# Nanobody mutations at the interface with a FeoA-like protein

## Sequences and binding site

Target, a ferrous iron transporter FeoA-like domain-containing protein from Hyphomicrobiaceae: MSAGGLPLAMAGTDERVKVVAVSGDQNDQRRLFDLGIVVGKELTVTQRQTDGRMVVALGDLRLALGVGVTRKILVVPVSDVETR

Starting binder, a 121-residue nanobody (VHH): QVQLQESGGGLVQAGGSLRLSCAASGTIDSVLFSGWYRQAPGKEREFVAAIRGSERTAYADSVKGRFTISRDNAKNTVYLQMNSLKPEDTAVYYCAVYARDRRTGEFDLYWGQGTQVTVSS

Residues were numbered sequentially along each chain, without an antibody numbering scheme. In the starting model, the site comprised mainly the target's N-terminal loop, from Ser2 to Met10, and a strand carrying Val76 and Pro77. The binder's CDR2 gathered around target Met10, its framework lay along the earlier part of the loop, and CDR1 and CDR3 met the strand.

Each design was made from, and compared with, the current lead, meaning the best design up to that point. All structures and binding effects were computed estimates and would require confirmation by experiment.

## Loop contacts with target Met10 and Pro77

Predicted binding after Arg52→Ser and Arg56→Gly, both in CDR2, was much weaker. Each arginine had rested against target Met10 and hydrogen-bonded to its backbone, and Arg52 had also contacted target Leu6 and formed a salt bridge with target Glu15. The mutant could not be placed reliably on the target. Short, uncharged residues probably could not replace these interactions, although the pair did not reveal which loss mattered.

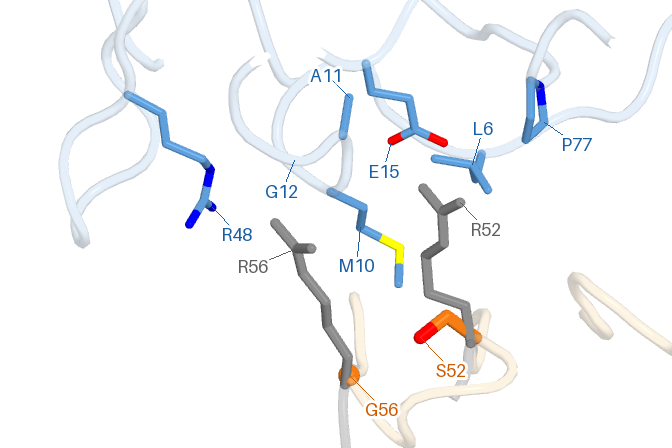
Arg52→Ser and Arg56→Gly laid onto the earlier pose, with old side chains in gray, new ones in orange and target residues, including Leu6, Met10 and Glu15, in blue. In every panel, a dashed line is a polar contact in that particular model; some don't hold up in repeat predictions, and the text doesn't count them.

On the next prediction, Tyr98→Asp with Leu109→Val in CDR3 would make binding far weaker. Binder Tyr98 had covered target Val76 and Pro77 and hydrogen-bonded to the proline's backbone, while binder Leu109 had lain against target Gly4. No dependable arrangement of the complex emerged. A short carboxylate was plausibly a poor match for this nonpolar patch, but the valine may have contributed.

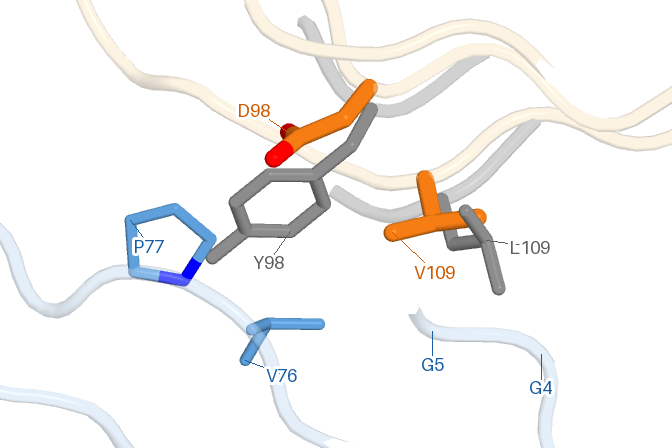
Tyr98→Asp and Leu109→Val laid onto the earlier pose, beside target Gly4, Gly5, Val76 and Pro77.

The main finding for Leu32→Ser in CDR1 was that it strengthened the predicted interaction. The leucine had packed against target Pro77, which the serine only grazed. A small polar residue may have suited the edge of the site, though the contacts alone did not explain the gain. This design became the current lead.

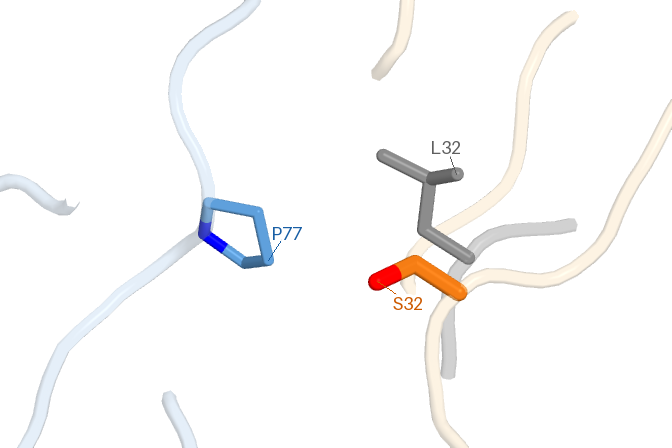
Leu32→Ser beside target Pro77.

Computed binding after Arg56→Ser was about the same, and the mutation was not kept. Serine gave up the packing and backbone hydrogen bond with target Met10, retaining only a marginal contact. Binder Arg52 also lost its packing on that methionine, as did binder Trp111 on target Met1. The contacts of Arg56 therefore appeared dispensable.

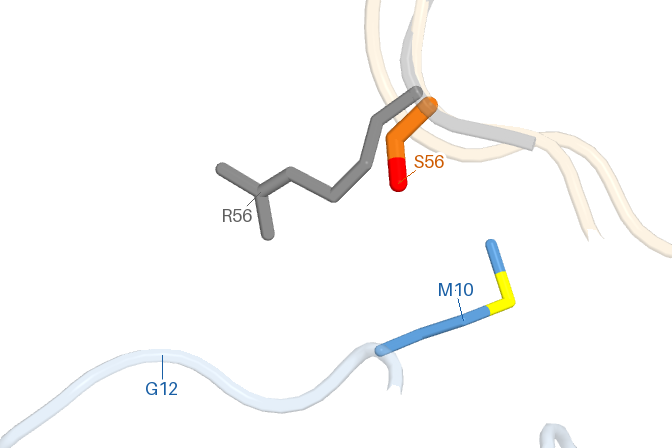
Arg56→Ser near target Met10 and Gly12.

As modelled, Arg52→Val would weaken binding greatly. The arginine had contacted target Leu6, Met10 and Glu15, and without it no reliable pose was found. Valine offers nonpolar surface but lacks arginine's reach, charge and side-chain hydrogen-bond donors. The result suggested that losing Arg52 could have been enough to account for the earlier CDR2 double mutant.

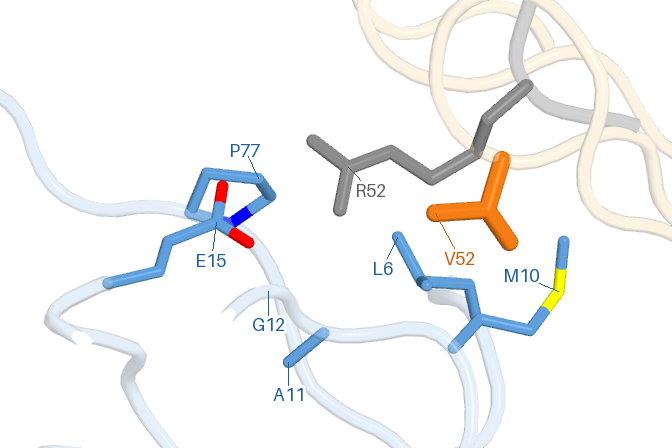
Arg52→Val laid onto the earlier pose, with target Leu6, Met10 and Glu15 among the residues drawn.

## The margins of the site

Taken together, Ile51→Leu in CDR2 and Phe107→Arg in CDR3 left the predicted interaction essentially unchanged. Either side chain at binder position 51 only brushed target Met10. Phe107 had skimmed target Ser79, and the arginine found no stable partner. Packing of binder Arg45 on target Met1 and binder Arg52 on target Met10 was lost without evident net cost. Neither mutation was retained.

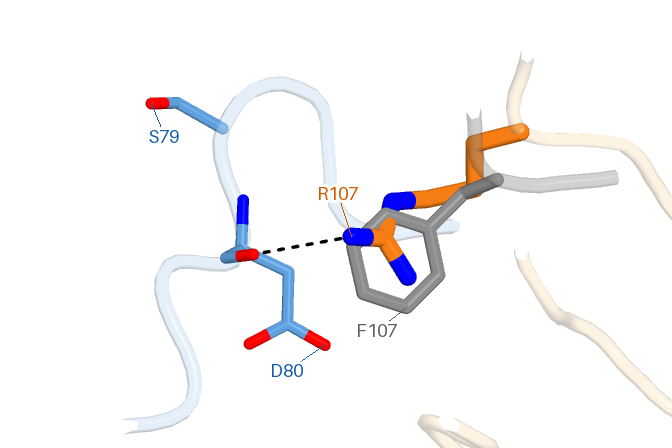
Phe107→Arg near target Ser79 and Asp80.

Predicted binding after Ala58→Gly in CDR2 and Leu109→Met in CDR3 was stronger. Both contacts nevertheless became lighter: Ala58 had packed against target Met10, which glycine scarcely reached, and Leu109 had packed against target Gly4, whereas methionine just brushed target Gly4 and Gly5. Added flexibility may have eased the fit, but the contacts gave no clear reason, and neither mutation was tested alone. Both joined Ser32 in the current lead.

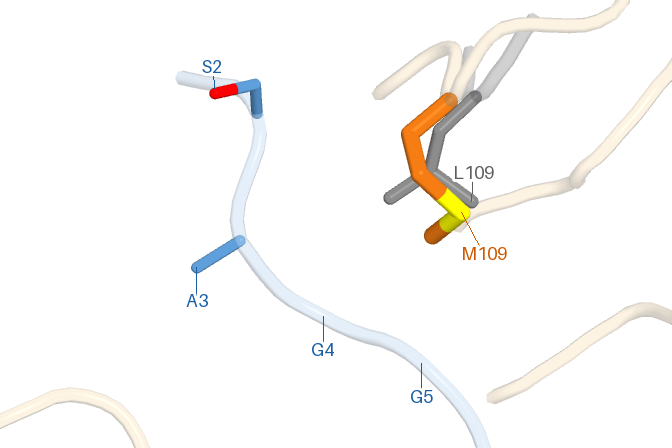
Leu109→Met beside target Ser2, Ala3, Gly4 and Gly5.

According to the prediction, Phe107→Tyr would make no appreciable difference to binding. Neither ring held a steady contact with the target, so the added hydroxyl apparently had nothing to engage. The current lead kept phenylalanine.

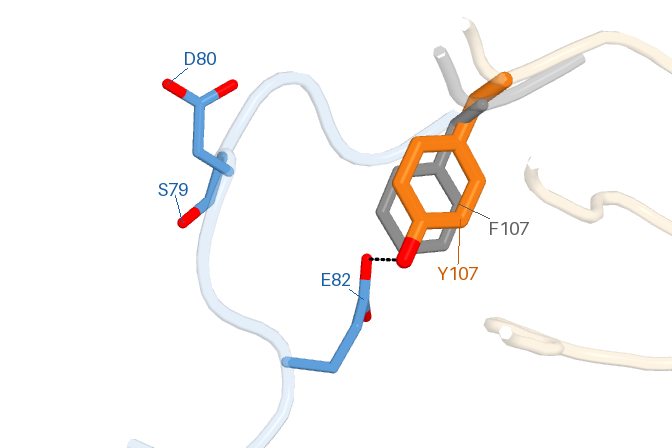
Phe107→Tyr near target Ser79, Asp80 and Glu82.

When Arg56→Ser was repeated in the updated lead, it again left the computed interaction much as it was. Packing and a backbone hydrogen bond with target Met10 were lost, but so was a close approach to the positive charge of target Arg48. Relief of that repulsion may have offset the lost contacts. The arginine stayed in place.

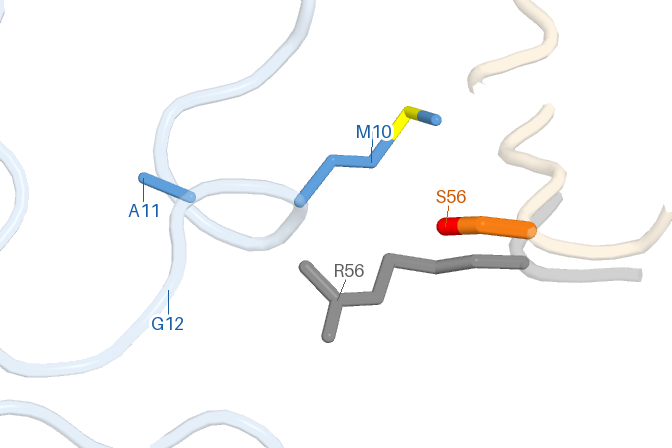
Arg56→Ser beside target Met10, Ala11 and Gly12.

Modelled binding after Val31→Ala in CDR1 was about the same. Neither residue engaged the target consistently, so trimming the side chain presumably removed nothing from the interface. The mutation was not carried forward.

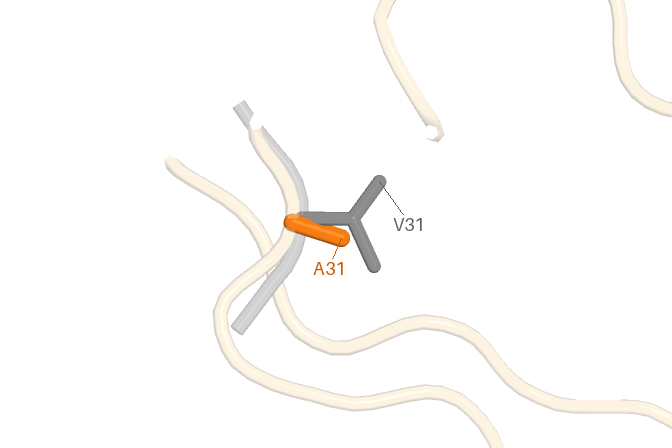
Val31→Ala, with no target residue close enough to be drawn.

## The CDR2 surface around target Met10

On this prediction, Ala50→Phe would make binding much weaker. The alanine had packed against target Met10, and the ring reached both Met10 and target Leu6. Its neighbours changed partners: binder Arg52 lost target Leu6 and the hydrogen bond to the Met10 backbone while gaining target Pro77, and binder Phe47 exchanged target Leu74 for Met10. A new salt bridge from binder Arg56 to target Glu15 did not compensate. The ring probably crowded a space suited to a methyl group.

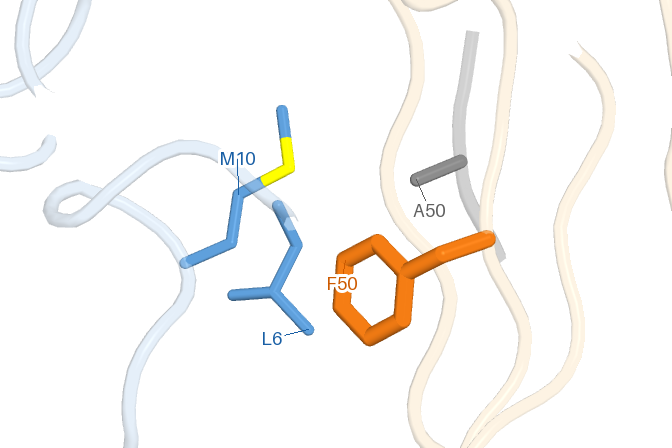
Ala50→Phe beside target Leu6 and Met10.

The central result for Ala50→Ile was that it, too, greatly weakened the predicted interaction. Isoleucine contacted target Leu6 as well as Met10, but binder Phe47 lost target Leu74 and binder Trp111 lost target Ala3. Both an aromatic and a branched replacement had thus added local contact while disturbing packing elsewhere, which pointed to a size limit. Ala50 was retained.

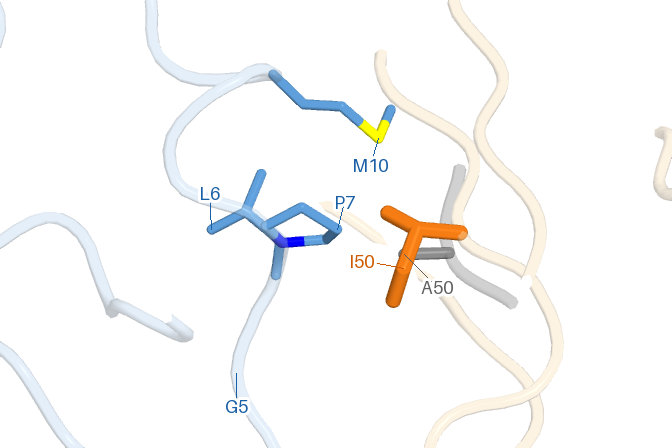
Ala50→Ile among target Gly5, Leu6, Pro7 and Met10.

Expected binding after Ile51→Leu in CDR2 and Arg100→Phe in CDR3 was far weaker, and the complex could not be modelled with confidence. Ile51 had made only a glancing contact with target Met10, and Arg100 had no consistent partner, so the old contacts did not explain the loss. Because Leu51 had been tolerated in an earlier pair, Phe100 was the likelier cause, although it was never isolated.

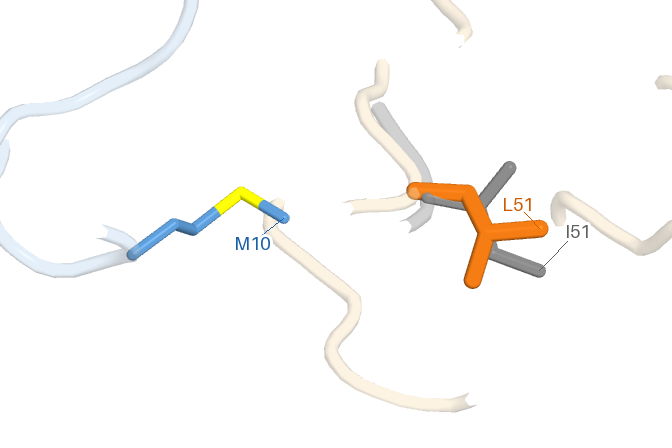
Ile51→Leu laid onto the earlier pose, beside target Met10.

By the computed estimate, Arg56→Thr would leave binding about where it was. Like serine, threonine hardly reached target Met10, forfeiting the packing and backbone hydrogen bond while removing the charge near target Arg48. It was not adopted.

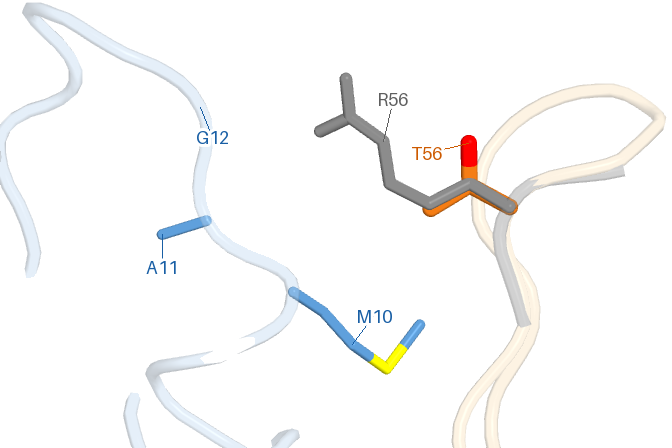
Arg56→Thr near target Met10, Ala11 and Gly12.

## The three CDRs along the target's loops and strand

The effect of Met109→Tyr in CDR3 was to weaken the predicted interaction. Methionine had lightly touched target Gly4 and Gly5, whereas tyrosine settled against target Val76. Binder Phe33 and Tyr98 both lost their packing on that valine, and the salt bridge between binder Asp61 and target Arg71 disappeared. The new ring seemed to compete for a surface that was already covered, and Met109 remained.

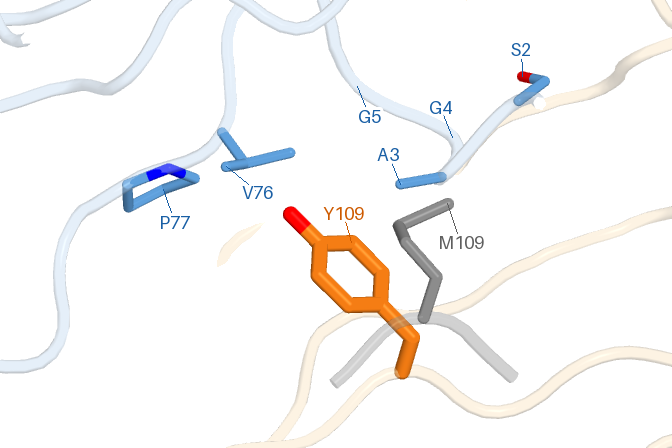
Met109→Tyr with target Ser2 to Gly5, Val76 and Pro77.

Predicted binding after Val31→Phe was essentially unchanged. The large ring made no lasting contact with the target, just as valine and alanine had not, consistent with a position outside the interface. Valine was kept.

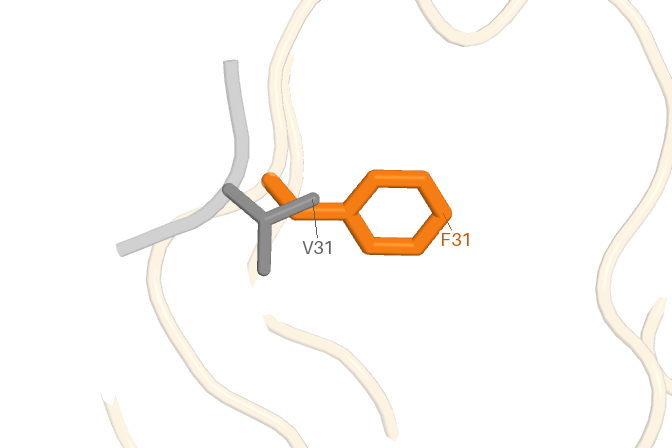
Val31→Phe, with no target residue near enough to be shown.

In the model, Arg56→Phe would make binding little different. The ring preserved packing on target Met10, without the backbone hydrogen bond or the repulsion from target Arg48, and binder Trp111 lost contact with target Ala3. Position 56 thus appeared to accept charged, small polar and aromatic residues alike. The current lead did not change.

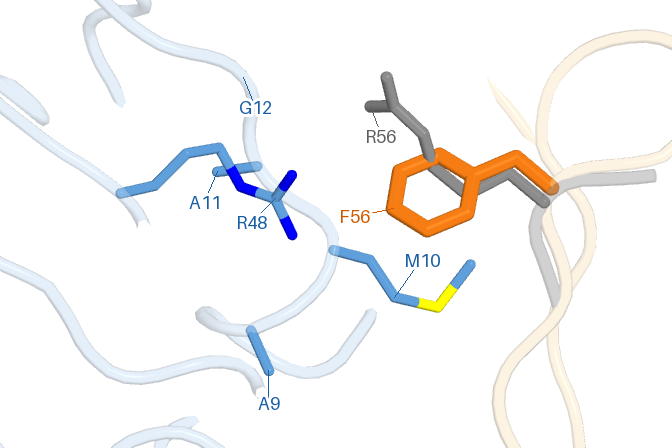
Arg56→Phe beside target Ala9 to Gly12 and Arg48.

The key observation for Glu55→Gly in CDR2 was that it strengthened the computed interaction. Neither residue held a contact with the target, but the neighbours gained a partner in Glu82, on the target's C-terminal tail. Binder Arg52 packed against it and formed a salt bridge, and the backbone of binder Gly53 hydrogen-bonded to it. Meanwhile, binder Tyr98 lost its hydrogen bond to target Pro77, and binder Trp111 its packing on target Ala3. Removing a negative charge may have let the acidic tail approach, and glycine may also have allowed the loop to adjust. Gly55 was added to the current lead.

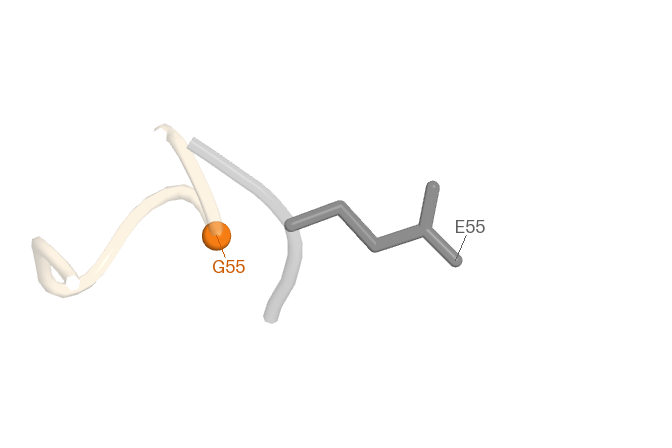
Glu55→Gly with the old binder laid onto the new pose and no target residue close enough to be drawn.

Modelled binding after Phe33→Leu in CDR1 and Arg56→Tyr in CDR2 was much weaker. Phe33 had spanned target Gly5, Leu6, Val76 and Pro77, and leucine no longer reached the valine. Tyr56 kept none of the arginine's hold on target Met10. Binder Ala50 and Arg52 both lost their packing on that methionine, and Arg52 also lost target Leu6. New contacts from binder Phe47 to target Leu6 and Met10, and a hydrogen bond from binder Tyr98 to target Lys18, did not make up the difference. The tolerance of position 56 cast suspicion on Leu33, but the two mutations were not separated.

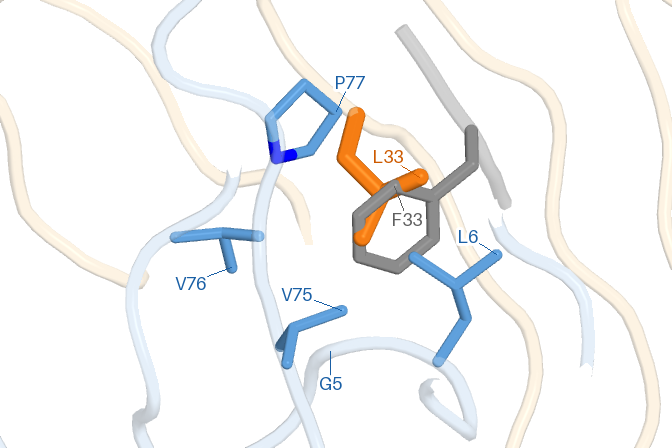
Phe33→Leu among target Gly5, Leu6, Val75, Val76 and Pro77.

## The interface as a whole

The best design carried Leu32→Ser, Glu55→Gly, Ala58→Gly and Leu109→Met. It was predicted to bind far better than the starting nanobody, and its interface was modelled with confidence.

Final sequence: QVQLQESGGGLVQAGGSLRLSCAASGTIDSVSFSGWYRQAPGKEREFVAAIRGSGRTGYADSVKGRFTISRDNAKNTVYLQMNSLKPEDTAVYYCAVYARDRRTGEFDMYWGQGTQVTVSS

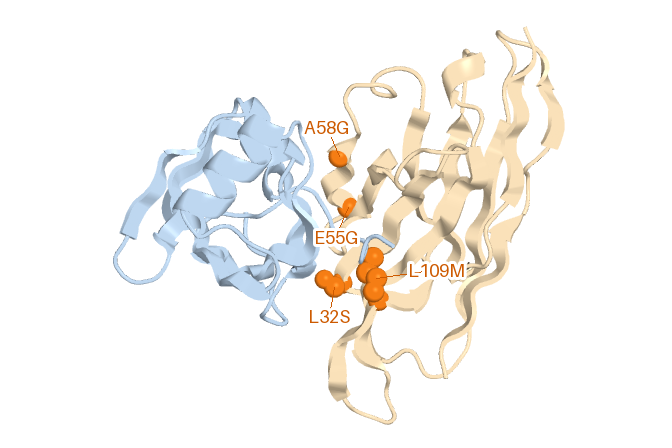
The whole final complex, with the target in pale blue, the binder in pale orange and the side chains that differ from the start as orange spheres.

The predictions favored a binder that enclosed target Met10 with a small residue at position 50 and a long, positive one at position 52. Binder Arg52 combined packing on target Leu6 and Met10 with a backbone hydrogen bond and salt bridges to target Glu15 and Glu82. Glycine was preferred to glutamate at position 55, and in the final model the target's acidic tail also met binder Gly53 and Ser54 at Glu82 and binder Arg100 at Asp80.

Aromatic residues at binder positions 33 and 98 appeared to suit target Val76 and Pro77, although that evidence, like the evidence for Arg100, came from paired mutations. Framework residues Tyr37, Arg45, Phe47 and Trp111 lined the target's N-terminal loop, and binder Asp61 paired with target Arg71, but none was varied. Serine was favored at binder position 32, as was the combination of Gly58 and Met109, while positions 31, 56 and 107 tolerated every single mutation tried. The predictions argued against shortening Arg52, adding bulk at position 50 or placing tyrosine at position 109; at the latter two sites, a larger side chain gained contacts of its own while established ones were lost.